# Substitutions in a minibinder against a Chitinophaga lipocalin-like protein

The starting design is a helical, 74-residue minibinder that lays its fourth helix across strands and loops of its target, a lipocalin-like protein from Chitinophaga.

Target sequence: MKNKYYFLPLLLCLLAIACSKKSTPPEGVEGKWLLIKAEGGISGSEHEITNRQEAIFAHDTFRLVINGLQVRATHYRLETAPGDNTWKLITNDSTITNYITIKPYALVFTDDIVDGMTLTYKRE

Starting design: PLEEIVKAIYELVKEGVSPEEFARRLAEVSGYDEEEIRETAERRLKAGPDVEHVRRVYFSVGFDVLFLVAQAQQ

Backbone model:
Amino acid sequence: MKNKYYFLPLLLCLLAIACSKKSTPPEGVEGKWLLIKAEGGISGSEHEITNRQEAIFAHDTFRLVINGLQVRATHYRLETAPGDNTWKLITNDSTITNYITIKPYALVFTDDIVDGMTLTYKRE
Amino acid sequence: PLEEIVKAIYELVKEGVSPEEFARRLAEVSGYDEEEIRETAERRLKAGPDVEHVRRVYFSVGFDVLFLVAQAQQ
């Protein structure tokens, strides 16, 4: 007689594989980020940051806040992109795709468009 | 104020206006130079003519203007 225990271990493995394939935002993007540098954009210059601009990632929500005024709030997701620690930021409020590079203490937004702005944040 | 600029960005993108109308209305609400807005939008539009590219361009130019106006405020 064949041993039926082979089917039970196989079934458990399949369940574990299915559970482990859930898509989640990469660790380290969560929290508040303070803008420290801006380069490029419509004027093309490097800009001294003269106010408090924050990017906030909380669960599936992306917010931009300027001097305490929320100027953008939307759902977001991250998709894979070429490059180390680099992702496509997809937001529900627009069709704009930014590349973000996520490091433990730095976050870099790159706008993939002609003369697009590059924004560098530090973790708050 | 920044709130009116943000509102205008979303409205103009939704309406799908011409680059000329986009530049005029964004300049009116923001105080930023209309010609620079129009030239930047036209330059970015030349890279692709489809509807999704137009929306992308208007968002990108609009938020650039928002950033610059916010930086001019103290």
């Amino acid at each position: 007689m064949k041993n039926k225990y082979y089917f039970l271990p196989l079934l458990l493995c399949l369940l574990a594989i299915a559970c482990s394939k859930k898509s989640t935002p990469p660790e380290g993007v969560e929290g508040k980020w303070l803008l420290i540098k801006a380069e490029g954009g419509i004027s093309g210059s490097e800009h001294e940051i003269t106010n408090r601009q924050e990017a906030i990632f909380a669960h599936d929500t992306f917010r931009l806040v300027i001097n305490g005024l929320q100027v953008r709030a939307t759902h977001y997701r991250l998709e894979t992109a070429p490059g180390d620690n680099t992702w496509k930021l997809i937001t529900n409020d627009s069709t704009i795709t930014n590349y973000i590079t996520i490091k433990p203490y730095a976050l870099v937004f790159t706008d993939d468009i002609v003369d697009g702005m590059t924004l560098t944040y530090k973790r708050e | 104020p920044l709130e009116e600029i943000v509102k205008a960005i979303y409205e103009l993108v939704k309406e799908g206006v011409s680059p000329e109308e986009f530049a005029r209305r964004l300049a009116e609400v923001s105080g930023y130079d209309e010609e620079e807005i129009r030239e930047t939008a036209e330059r970015r539009l030349k890279a692709g003519p489809d509807v999704e590219h137009v929306r992308r361009v208007y968002f990108s130019v609009g938020f650039d203007v928002l950033f610059l106006v916010a930086q001019a405020q103290q």

On helix 4, F67 nestles among target A38, H47, I49, Q53 and M117, while Q71 hydrogen-bonds to the backbone of target E48 and T50. Helix 3 meets the target loops bearing I42 and I113 to D115, and helix 1 reaches target I66, V71 and D93. All structures and effects here come from computational modelling, with nothing measured experimentally. Each mutant is built on and compared with the current lead, initially the starting design.

## V6I/R44I

Binder V6, on helix 1, touches target V71. Binder R44, on helix 3, lies against target I113 and hydrogen-bonds to the V114 and D115 backbone. What do two isoleucines do?

Prediction: The modelled interface deteriorates sharply, and no reliable pose emerges. Isoleucine cannot replace arginine's side-chain hydrogen bonds, a plausible cause, although V6I may contribute.

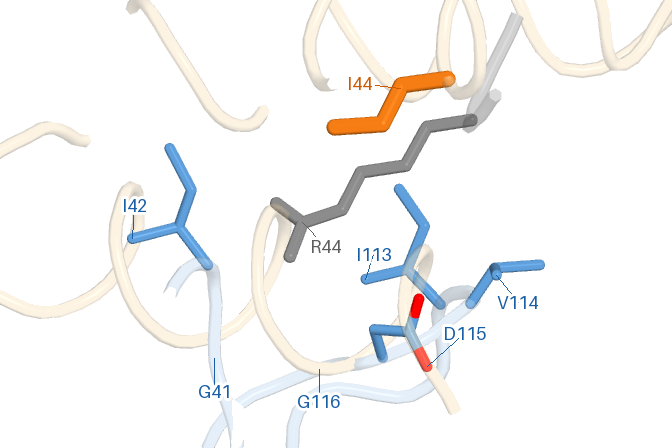
R44I, overlaid on the earlier pose near target I113, V114 and D115, with the old side chain gray, the new orange and target residues blue. Here and below, any dashes link polar atoms that lie close in one sampled model; the text goes by what most predictions agree on, which may be fewer bonds.

## F59N/S60K

On helix 4, F59 contacts target S94, and S60 contacts target I113. How do asparagine and lysine fare?

Prediction: The pair is predicted to weaken binding. The binder cannot be placed with confidence, so lost aromatic packing or crowding by lysine remains conjecture.

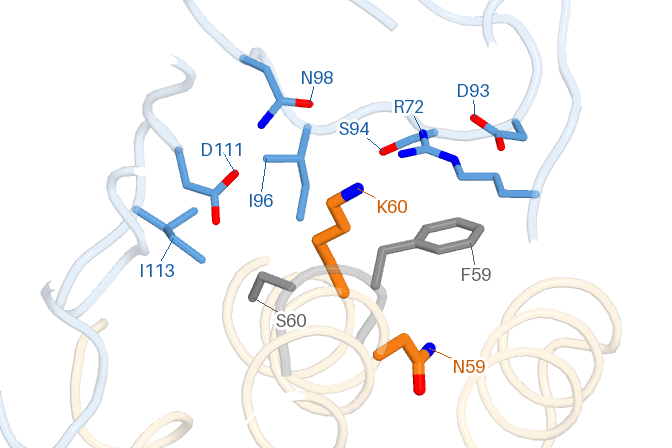
F59N/S60K near target S94, I96 and I113.

## E36K/Q74N

Binder E36, on helix 3, rests on target I42, while the terminal Q74 has no lasting contact. What follows from reversing one charge and shortening the terminal side chain?

Prediction: The modelled interface improves, and this mutant becomes the current lead. K36 still meets target I42, N74 remains free, and binder L68 gains target S43. Lysine may suit the nearby acidic target loop, but neither substitution is tested alone.

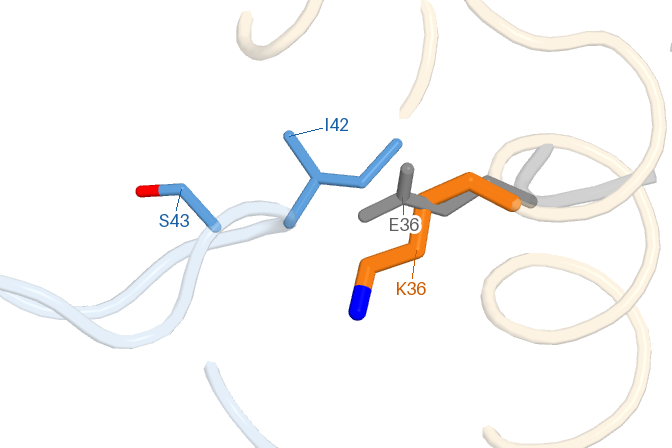
E36K beside target I42 and S43.

## D64E

Binder D64, on helix 4, touches target G41 and I42 and hydrogen-bonds to the I42 backbone. Does an extra methylene matter?

Prediction: D64E is predicted to be beneficial and joins the current lead. Glutamate keeps the hydrogen bond and reaches target M117, despite the like charge of target D111 nearby. Its length probably gives a better fit.

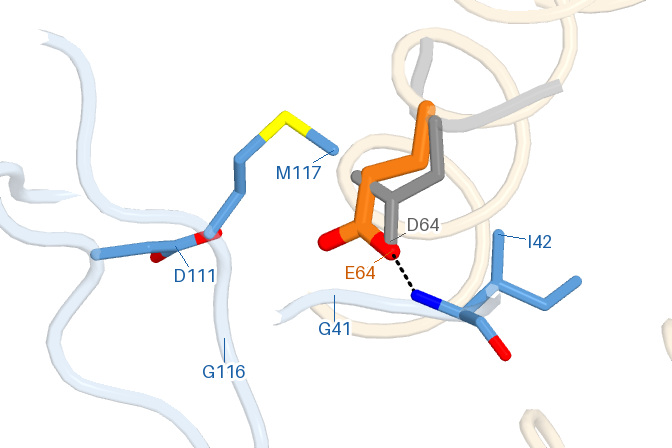
D64E among target G41, I42, D111 and M117.

## F63K

The ring of binder F63, on helix 4, leans on target R72. What happens with lysine?

Prediction: The mutant is predicted to bind worse. K63 forms a salt bridge with target D111 but sits near the positive R72, so repulsion and lost ring packing may outweigh the gain.

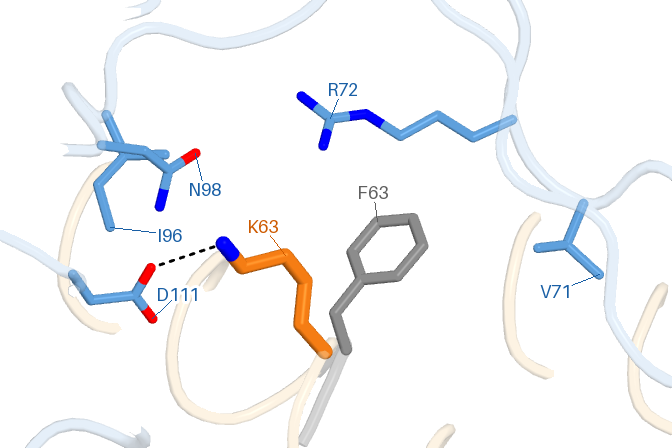
F63K near target R72 and D111.

## Y10W/E64L

Binder Y10, on helix 1, touches and hydrogen-bonds to target D93, while E64 bonds to the backbone of target I42. How do more hydrophobic residues fare?

Prediction: The modelled interaction gets much weaker. W10 still touches target D93, and L64 contacts target G41, I42 and M117, but both hydrogen bonds vanish. Either loss of polarity could be responsible.

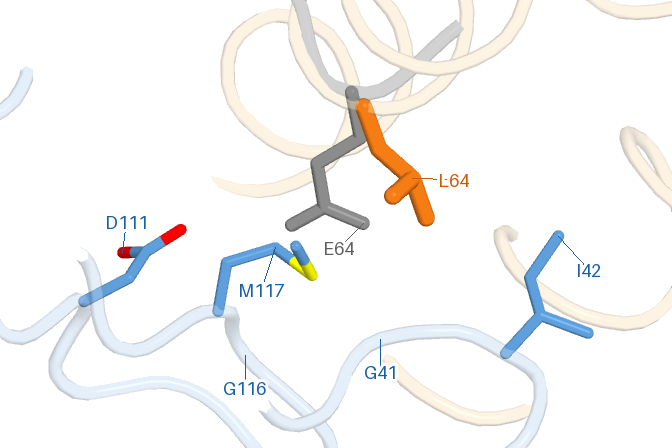
E64L among target G41, I42 and M117.

## P49S/F63K

Binder P49 lies in a loop without stable target contact, and F63 rests on target R72. What if serine accompanies the lysine?

Prediction: The pair is predicted to be neutral, and the current lead stays. K63 again bridges to target D111 near R72, and binder N74 gains a hydrogen bond to target T50. S49 makes no lasting contact, so why this differs from F63K alone is unclear.

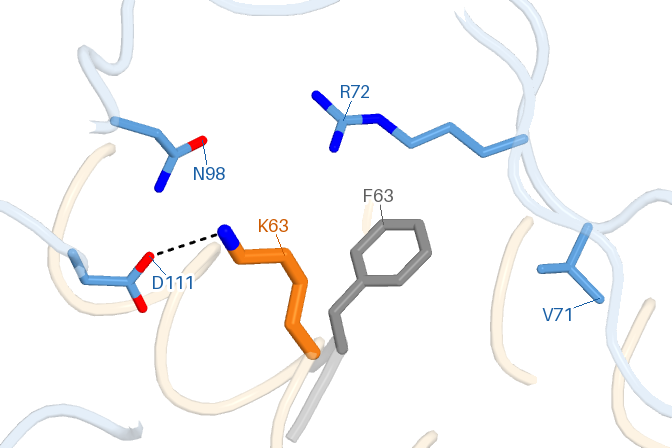
F63K beside target V71, R72 and D111.

## K36E/N74Q

Binder K36 lies against target I42, and N74 grazes target T50, N51 and N67. What does restoring the original residues do with E64 present?

Prediction: The reversal is predicted to be deleterious. E36 keeps the I42 contact, Q74 is free, and binder L68 loses target S43. This supports the earlier gain without separating its two substitutions.

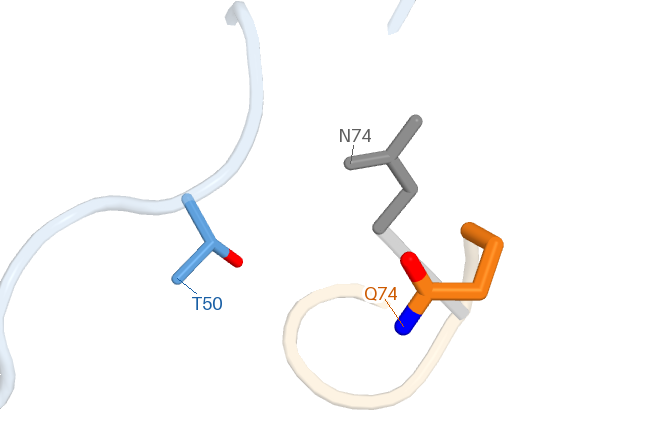
N74Q near target T50.

## R44K/V57H

Binder R44 bonds to the backbone of target V114 and D115. Both it and V57, on helix 4, touch target I113. What do lysine and histidine change?

Prediction: The mutant is predicted to bind far worse. H57 still meets I113, but K44 retains only the V114 bond. Arginine's branched head may be needed to span this loop, although histidine could also fit poorly.

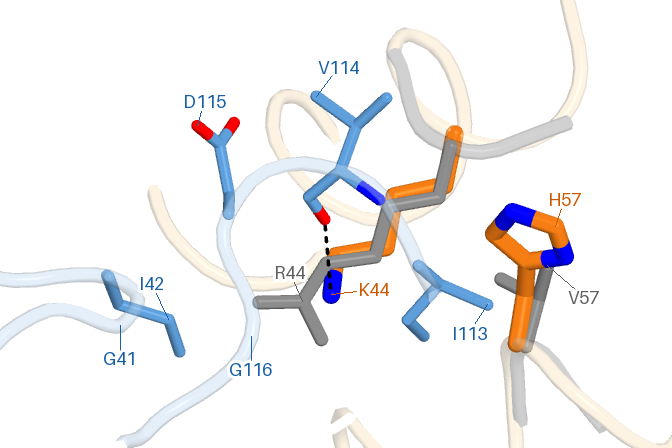
R44K/V57H beside target I113, V114 and D115.

## E3Q/L68Y

Binder E3, on helix 1, contacts target L69, and L68, on helix 4, contacts target I42 and S43. How do glutamine and tyrosine compare?

Prediction: The modelled interface deteriorates. Q3 keeps its contact, and Y68 adds hydrogen bonds to target I42 and S43 and packing against H47 and M117. Contacts with target T95 and R72 are lost elsewhere, suggesting that the bulky ring shifts the helix.

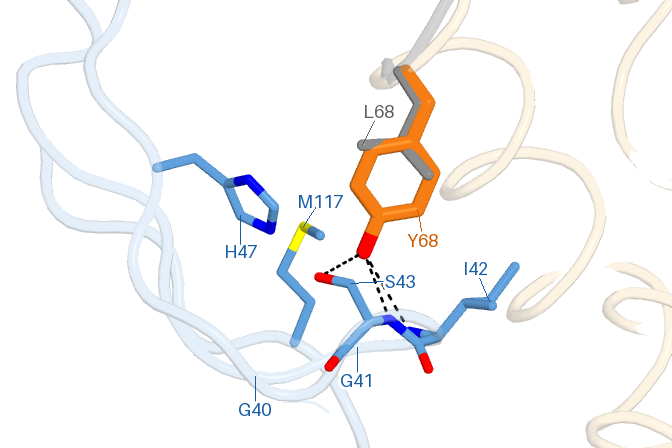
L68Y among target I42, S43, H47 and M117.

## Y10A/F59W

Binder Y10 bonds to target D93, while F59 now lies against target R72, S94 and I96. What if one ring is removed and the other enlarged?

Prediction: The pair is predicted to be strongly deleterious. A10 loses touch with the target, and W59 keeps only I96. Both substitutions plausibly loosen the hold on this patch.

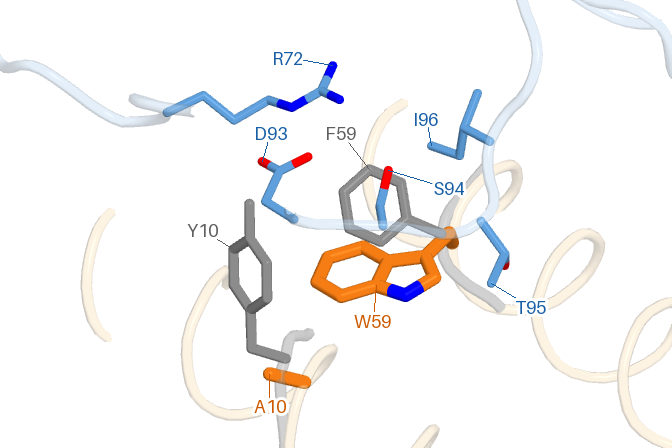
Y10A/F59W near target R72, D93, S94 and I96.

## E64L

Binder E64 touches target G41 and M117 and bonds to the I42 backbone. What does leucine do alone?

Prediction: It is predicted to weaken binding greatly. L64 contacts all three residues but forms no hydrogen bond, so packing apparently cannot replace the carboxylate. This substitution could by itself account for the Y10W/E64L result.

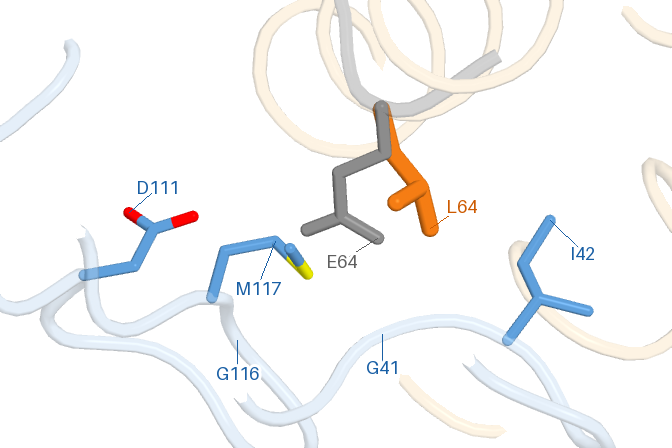
E64L near target I42, D111 and M117.

## E64N

Binder E64 bonds to target I42 while lying near the negative target D111. How does an uncharged amide fare?

Prediction: The modelled interaction becomes far weaker. N64 keeps the backbone hydrogen bond and touches target G41, I42 and M117. These contacts do not explain the drop, which hints that the acidic group itself matters.

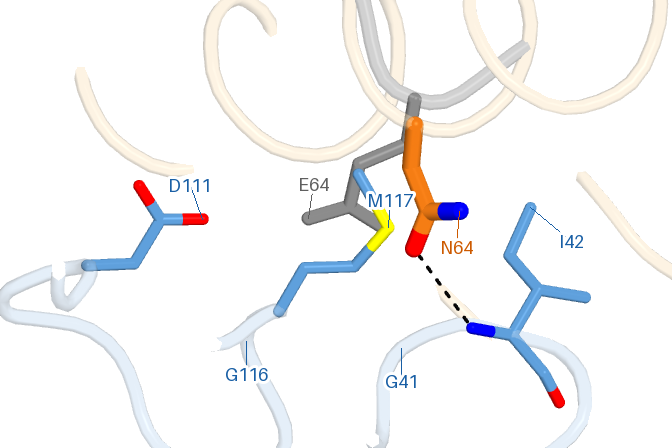
E64N among target G41, I42, D111 and M117.

## F63A

Binder F63 sits against target R72. What follows from trimming it to alanine?

Prediction: The mutant is predicted to bind worse. A63 has no stable target contact, and since no charge is introduced, the ring's packing seems useful in itself.

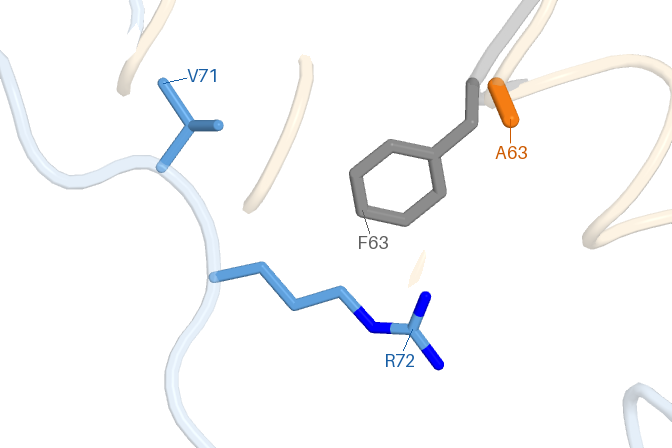
F63A near target V71 and R72.

## E64Y

Binder E64 lies against target G41 and M117, bonded to the I42 backbone. What does a polar aromatic residue do here?

Prediction: The modelled interface deteriorates severely. Y64 preserves these contacts, but binder contacts with target T95, R72 and S43 disappear. Bulk may contribute, although what it shares with leucine and asparagine is the missing carboxylate.

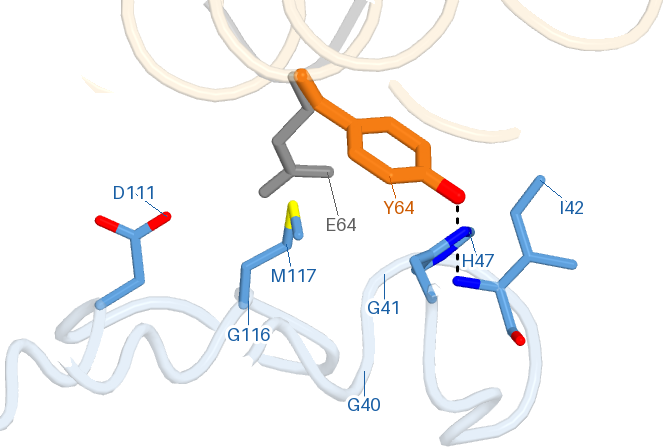
E64Y among target G41, I42, H47 and M117.

## V51P/L68A

Binder V51, early in helix 4, makes no lasting target contact, and L68 touches target I42 and S43. What do proline and alanine bring?

Prediction: The pair is predicted to strengthen binding and is carried into the current lead. A68 only brushes S43, while binder K36 gains a hydrogen bond to the I42 backbone and E64 adds packing against I42. Alanine may let this loop settle closer, and proline may suit the helix start, but their effects are not separated.

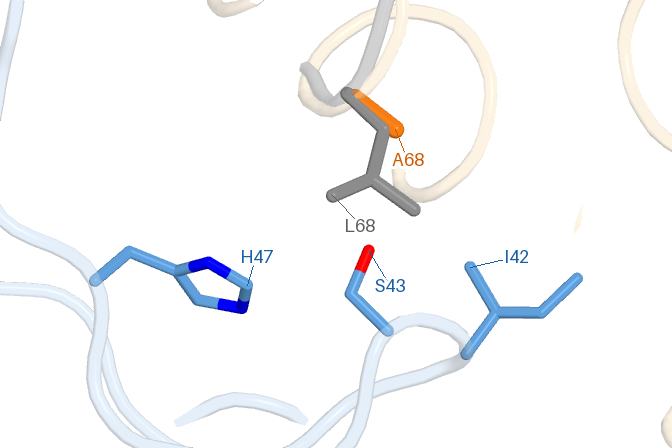
L68A beside target I42, S43 and H47.

## Y10K/E64M

Binder Y10 and E64 hydrogen-bond to target D93 and I42, respectively. How do lysine and methionine compare?

Prediction: The mutant is predicted to bind much worse. K10 makes no stable contact, despite a charge that could complement D93. M64 touches target G41, I42 and M117 without a hydrogen bond. Losing the ring and losing the carboxylate may both count.

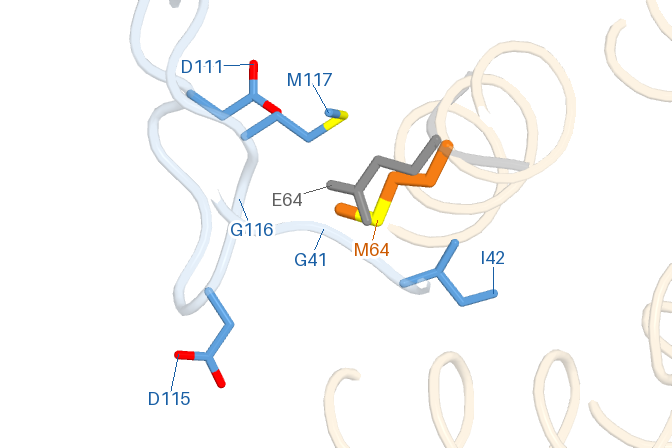
E64M among target G41, I42, D111 and M117.

## What this target wants from a binder

The best design overall carries E36K/V51P/D64E/L68A/Q74N and is predicted to bind far better than the start, with a confidently modelled interface.

Final design: PLEEIVKAIYELVKEGVSPEEFARRLAEVSGYDEEKIRETAERRLKAGPDPEHVRRVYFSVGFEVLFAVAQAQN

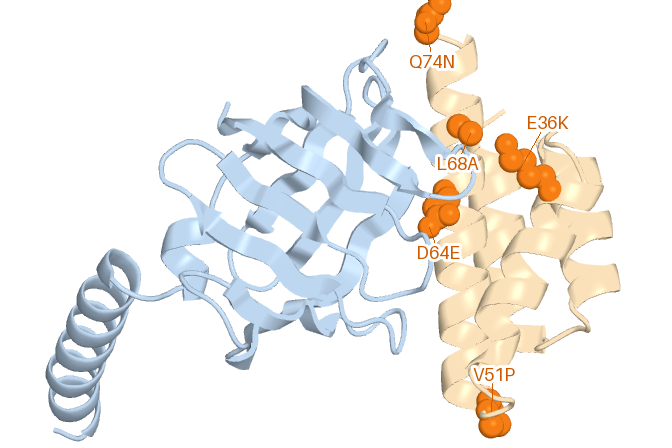
The whole final complex, with the target pale blue, the binder pale orange and side chains that differ from the start as orange spheres.

The predictions most clearly favor glutamate at binder position 64, against target G41, I42 and M117. Aspartate does less well, and every mutant with an uncharged residue there does much worse. They also favor phenylalanine at 63 against target R72. Paired substitutions give less direct support for Y10 at target D93, R44 along the backbone of target V114 and D115, and F59 against target R72, S94 and I96. Binder F67 and Q71 make extensive contacts but remain untested.

Around target I42 and S43, the predictions favor lysine at binder position 36 and a small residue at 68, introduced alongside N74 and P51, respectively. They argue against removing the acid at 64, replacing the aromatic residues or R44, and adding bulk at 68, even when a substitution offers a new hydrogen bond or salt bridge.